# Shaping a minibinder against a NadR/Ttd14 AAA domain

Our target was a bacterial NadR/Ttd14 AAA domain-containing protein, possibly one domain of it: MRIAMSGTHRVGKSTLIEDLGEELPEYRSVDEPYHLLEEEGYASASPPCLEDFLEQLRRSLELLEEEDTRNVLFDRCPLDFLGYLLTHEDSDAFDVEEWLTRIRSALKTLDLVVFVPIEERDRIRLPAHEDSQQRREVDEKLAWLLLDDPYELGVEVLSVHGSGDVRIAQVLKRLGRG

Our starting design was a helical minibinder of 75 residues: GEREKRLLDLLYKLLSEARKEIEERLRESGGPSPDEIQEAYDRLKRFRDRIRALIRAGKITAEEIRQEHEDFLRQ

Modelled complex:
Amino acid sequence: MRIAMSGTHRVGKSTLIEDLGEELPEYRSVDEPYHLLEEEGYASASPPCLEDFLEQLRRSLELLEEEDTRNVLFDRCPLDFLGYLLTHEDSDAFDVEEWLTRIRSALKTLDLVVFVPIEERDRIRLPAHEDSQQRREVDEKLAWLLLDDPYELGVEVLSVHGSGDVRIAQVLKRLGRG
Amino acid sequence: GEREKRLLDLLYKLLSEARKEIEERLRESGGPSPDEIQEAYDRLKRFRDRIRALIRAGKITAEEIRQEHEDFLRQ
């Protein structure tokens, strides 16, 4: 299958991807667009500006539009960058309608999006400066995009919850391996 | 039209509220199984899809959407 892992920052997504890679040895993981762009010499602002997230969106789309690859775990997908773009302080300059046709086409190549929401217990464990308002706003926007589905993107979604072991079990069960 | 858009906006507002309520119930149950989590989100998906279809068919009013939301939460 072609699977994307979606979630705001600092929700344990990277750990889940790593653990799933051990359980799914036939799968290849694709690093998130931020890291791929950085390796190619792209210099993002700190914090990223709207154009930086647009570049990540473009790269995410290109990754999905590549030829028929199977057994892939993508770290983020175009929906992640919609979440960041729609919550950005400069979001008025972002016209989602210009991108929807391409985003729908790319997302049709995915068999599953695994959404990793913020866990209430994780909030207690994060230092206050790492549990930013932006982090929570992106989490809420991703839930709206993926679960409420107002743009009717038609993506098959699994929202995972609980401890790391429970989240792994949910994914493996959905793949028919549990 | 504008009526359909207003009803869809209402649906998505009420969906967000329903989702948060279901998530709270899952937390209160003290460690729900993967099957219980899956069924909760499948219920939300079925509710969304049914009401969205009725809106597009012109067969539901705002008051009826609110009633369906209340009934969904009582289950």

Let's look at the site, where residues numbered above 100 are the target's and the rest are the binder's. A target helix carried A143, L147 and D148, followed by a loop bearing D149, P150 and E152. The binder's first two helices faced this stretch, and the second also reached H161 in another loop.

All structures and binding outcomes here were computed, and none was measured. Each trial made one change to the best design so far, which we'll call the reference.

## Trial 1: R19Y

With R19Y, the binder was predicted to bind far less strongly. On helix 1, arginine had rested against A143 and L147 and formed a salt bridge with D148. Tyrosine kept only L147. New links from S16 to D148 and K45 to E156 apparently could not compensate, and R19 stayed.

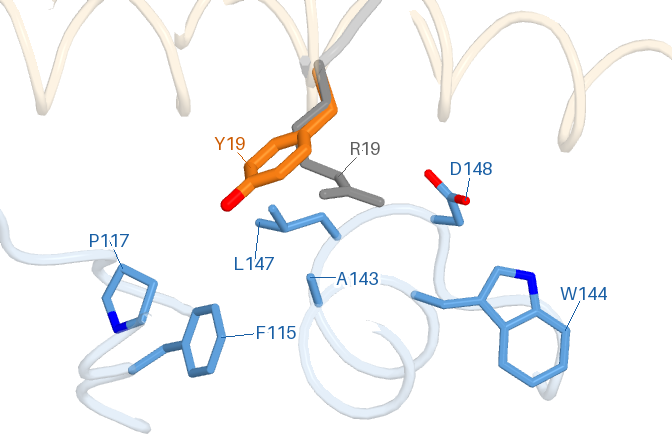
R19Y near A143, L147 and D148, with the old side chain gray, the new one orange and target residues blue. These views use one predicted model apiece and draw its polar contacts as dashes; the text follows the consensus of the predictions, so the two can differ.

## Trial 2: R27V

R27V appeared to have little effect on modelled binding. This helix 1 arginine had only grazed E120, so there was probably little to lose. Valine made no lasting contact, although K20 gained a salt bridge with E140. The reference stood.

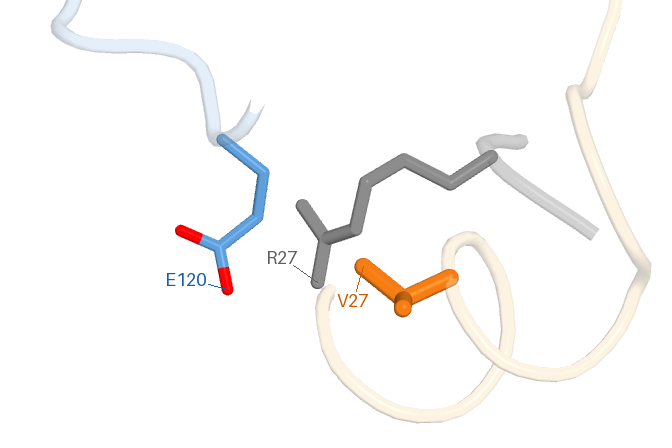
R27V beside the target's E120.

## Trial 3: R48I

Following R48I, the target was expected to be bound far worse than by the reference. From helix 2, arginine had hydrogen-bonded to the L147 backbone and leaned on D149. Isoleucine's side chain cannot donate that bond, which may explain why the variant could not be placed reliably. R48 stayed.

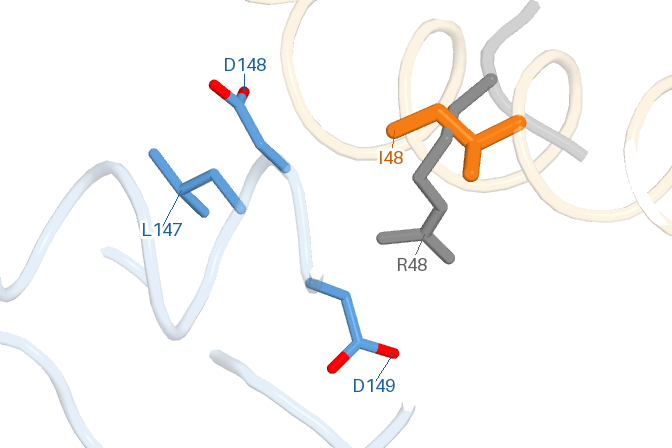
R48I with the target's L147, D148 and D149.

## Trial 4: L44H

When L44H was assessed, the binder far outperformed the reference in the prediction. Leucine, on helix 2, had had no stable contact with the target, whereas histidine hydrogen-bonded to D148. Giving that carboxylate another polar partner plausibly explained the gain, and L44H was carried forward.

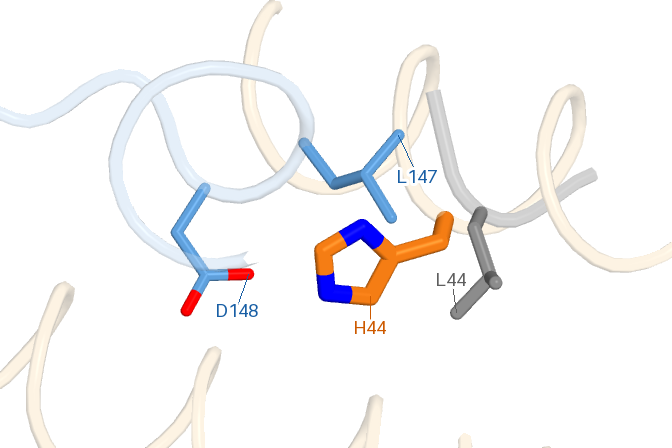
L44H with the target's L147 and D148.

## Trial 5: R48K

For R48K, predicted affinity was lower than the reference's. Lysine kept arginine's hydrogen bond to the L147 backbone and its contacts with D148 and D149, so the contacts did not explain the drop. Perhaps arginine's broad, flat tip fitted better. The change was discarded.

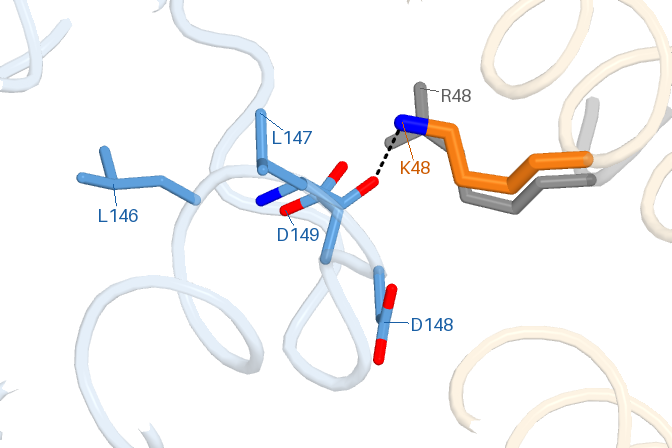
R48K alongside target residues L146 through D149.

## Trial 6: Y12N

With Y12N, the binder was predicted to bind more strongly. The helix 1 tyrosine had lain against D149 and P150, while asparagine touched only P150. Elsewhere, R52 gained a hydrogen bond to the D148 backbone and P34 met V166, though Y41 lost contact with S159 and R48 with D148. A smaller side chain may have let the interface settle differently. This became the reference.

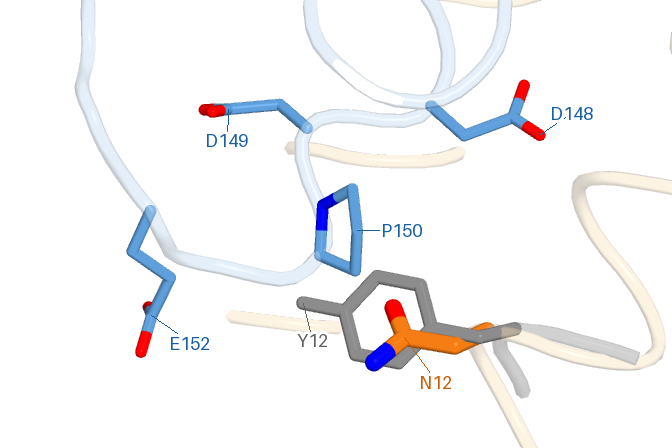
Y12N near the target's D148, D149, P150 and E152.

## Trial 7: D35F

D35F appeared to leave computed binding about the same. On helix 2, aspartate's salt bridge with K173 gave way to a glancing contact between phenylalanine and Q170. P34 traded Q170 for H161, and Q38 gained a hydrogen bond to the S159 backbone. These shifts may have balanced out, and D35 remained.

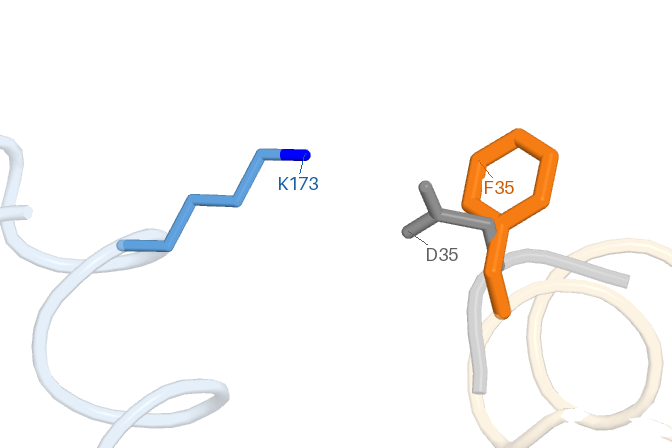
D35F beside the target's K173.

## Trial 8: H69R

Following H69R, the target was expected to be bound about as well as by the reference. Neither side chain engaged it steadily from this helix 3 position, which probably explained the indifference, even though Y41 picked up S159. The change was not kept.

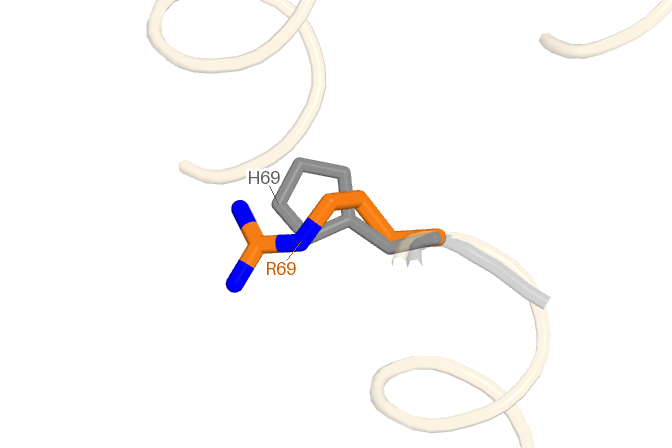
H69R, with no target residue near enough to show.

## Trial 9: L15M

Assessed with L15M, the modelled binder performed like the reference. Leucine on helix 1 had sat against D148, which methionine merely brushed. Y41 exchanged H161 for S159, and R52 lost its bond to the D148 backbone, apparently at little net cost. L15 stayed.

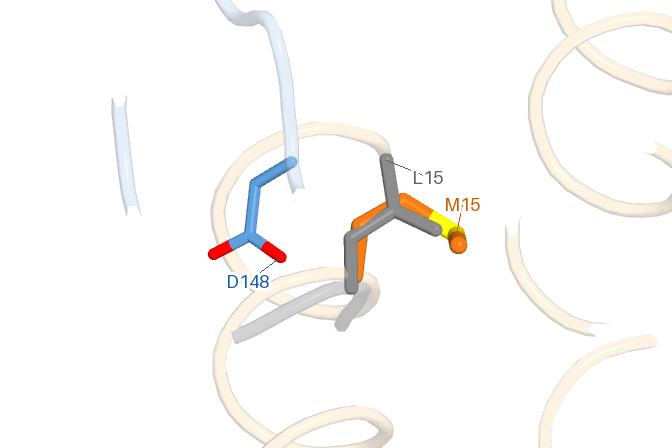
L15M beside the target's D148.

## Trial 10: Y41S

For Y41S, computed affinity fell below the reference's. The helix 2 tyrosine had spanned L147 and H161, and serine, presumably too short, held neither. H44 also lost its packing against D148, and R52 its salt bridge with E152. Tyrosine was retained.

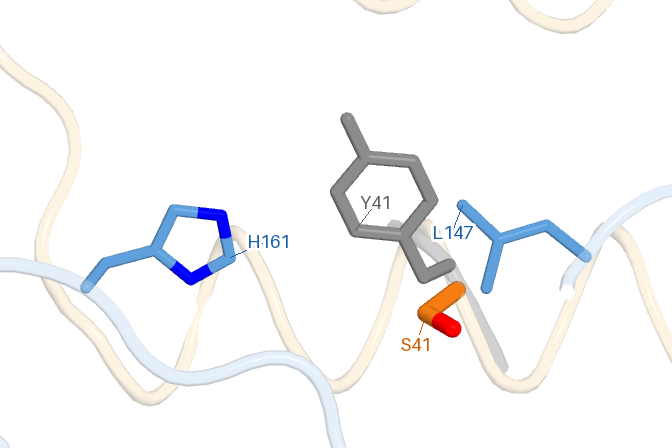
Y41S with the target's L147 and H161.

## Trial 11: A57E

With A57E, the binder was predicted to bind about as strongly as before. Neither alanine nor glutamate made a persistent target contact from this part of helix 2, so the added charge probably lay too far away to matter. The reference was unchanged.

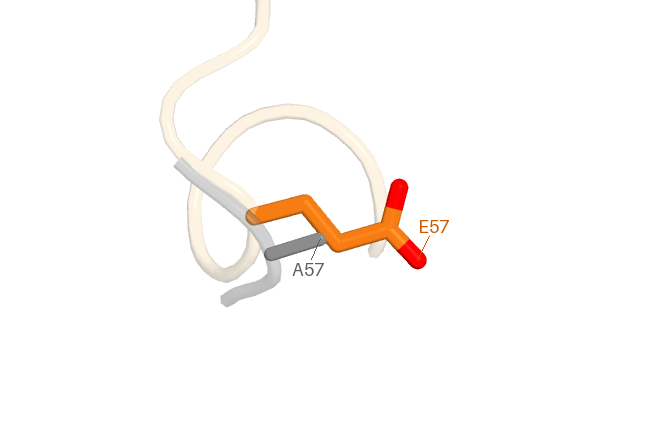
A57E, with no target residue within drawing distance.

## Trial 12: R19Y

R19Y, now alongside N12 and H44, appeared to impair modelled binding severely. In this reference, arginine formed salt bridges with both E140 and D148 while lying against A143 and L147. Neutral tyrosine could not replace that charge pairing, a likely reason why no dependable bound arrangement emerged. R19 remained.

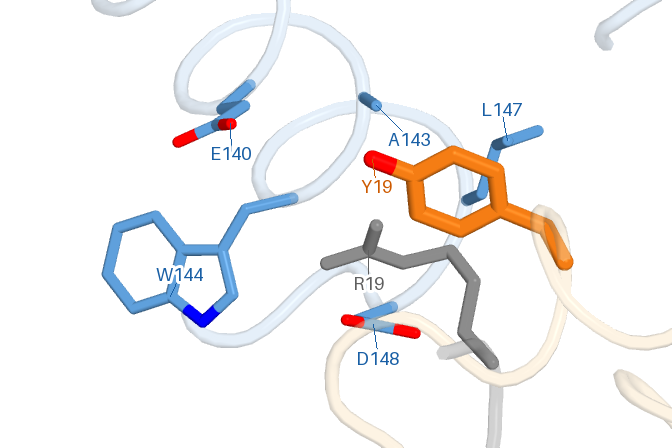
R19Y among the target's E140, A143, W144, L147 and D148.

## Trial 13: R52N

Following R52N, predicted binding was far worse than the reference's. Arginine had reached from helix 2 to form salt bridges with D149 and E152 and hydrogen bonds to the backbone of D148 and D149. Asparagine only skimmed E152, seemingly lacking the length and charge for that network. R52 stayed.

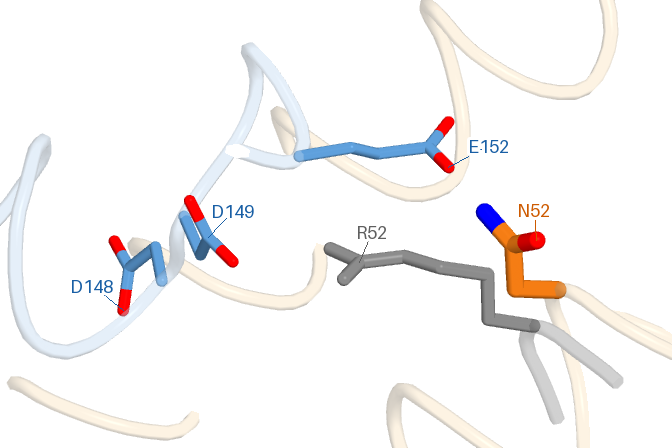
R52N with the target's D148, D149 and E152.

## Trial 14: R19F

When R19F was assessed, the binder fell far short of the reference in the prediction, and its position on the target was uncertain. Phenylalanine might suit nonpolar A143 and L147, but it could not replace arginine's salt bridges with E140 and D148. As with tyrosine, the missing charge or the rigid ring was probably responsible. The reference stood.

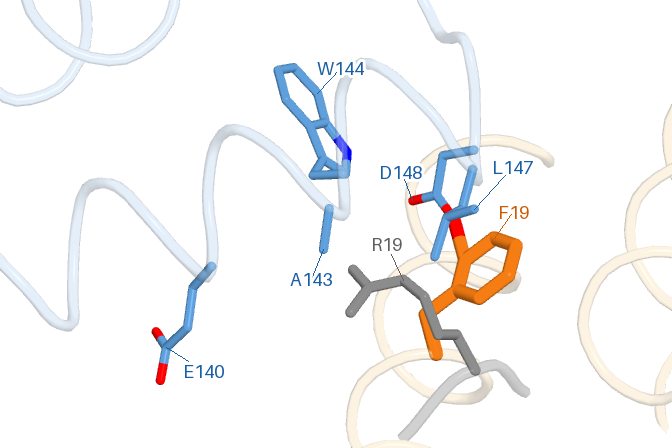
R19F among the target's E140, A143, W144, L147 and D148.

## Trial 15: K45I

For K45I, predicted affinity was higher than the reference's. Lysine on helix 2 had lacked a steady partner, whereas isoleucine nestled against L147, a hydrophobic pairing that likely helped. P34 also gained H161 and G162, and swapped its packing against Q170 for a hydrogen bond from its own backbone. D35 lost its salt bridge with K173, and H44 its packing against D148. K45I was carried forward.

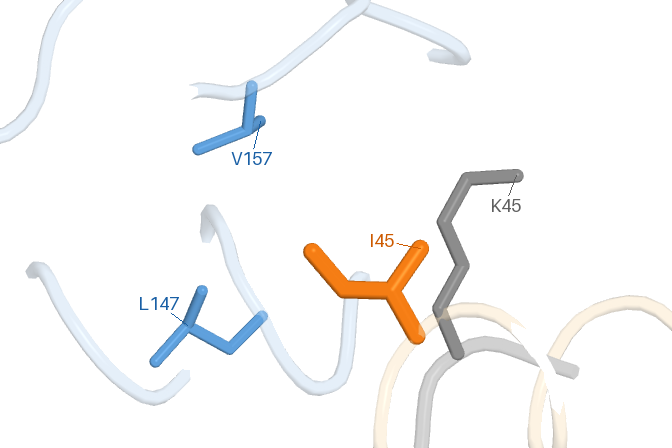
K45I with the target's L147 and V157.

## Trial 16: Q38H

With Q38H, the binder was expected to bind less strongly. On helix 2, histidine preserved glutamine's contacts with L158, Q170 and the S159 backbone, and even added a hydrogen bond to Q170. But P34 and D35 both lost their bonds to Q170, and P34 left G162. The ring may have cost its neighbours more than it contributed, and Q38 stayed.

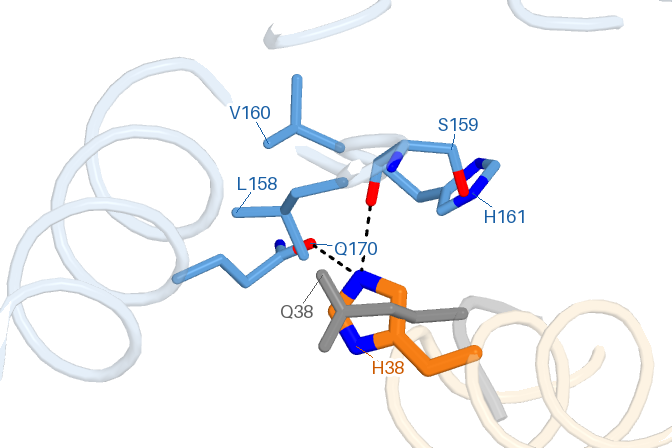
Q38H near the target's L158, S159, H161 and Q170.

## Trial 17: I37Q

I37Q appeared to make little difference to computed binding. Like isoleucine, glutamine lay against H161 from helix 2. It added a hydrogen bond there, while R19 gained contact with W144. The cost of taking a polar group out of water may have offset those gains. I37 was retained.

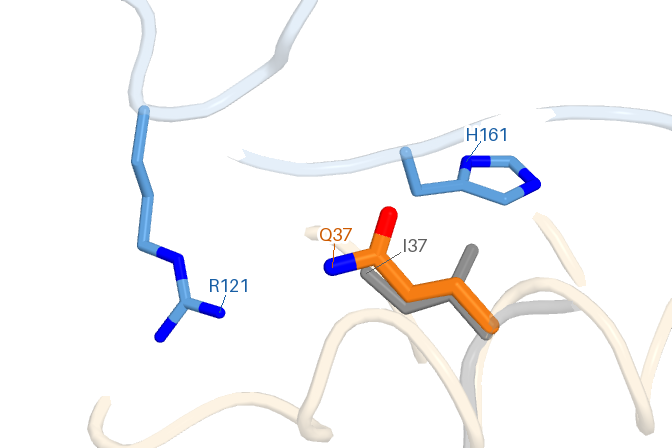
I37Q with the target's R121 and H161.

## What this target wanted

The best design combined Y12N, L44H and K45I, and was predicted to bind far better than the start: GEREKRLLDLLNKLLSEARKEIEERLRESGGPSPDEIQEAYDRHIRFRDRIRALIRAGKITAEEIRQEHEDFLRQ

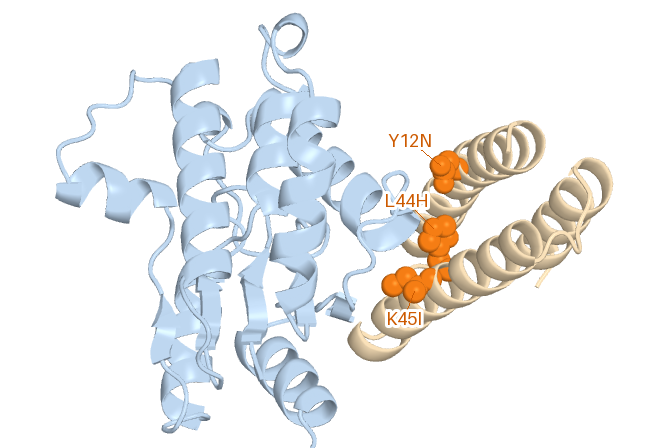
The whole final complex, with the target pale blue, the binder pale orange and side chains that differ from the start as orange spheres.

So what should we take away? The predictions favored three arginines around the target's acidic helix and loop: R19 for E140 and D148, R48 for the backbone at L146 and L147, and R52 for D149, E152 and the nearby backbone. Around them, they favored histidine at 44 to hydrogen-bond to D148, hydrophobic isoleucine at 45 against L147, and a large side chain, here tyrosine, at 41 to span L147 and H161. Asparagine was preferred over bulky tyrosine at 12, and glutamine over histidine at 38. The changes tried at 15, 27, 35, 37, 57 and 69 mattered little.

The predictions argued against aromatic rings at 19, short neutral side chains at 48 or 52, and serine at 41. Even lysine fell short at 48, suggesting that this target wanted arginine's shape there as well as its charge.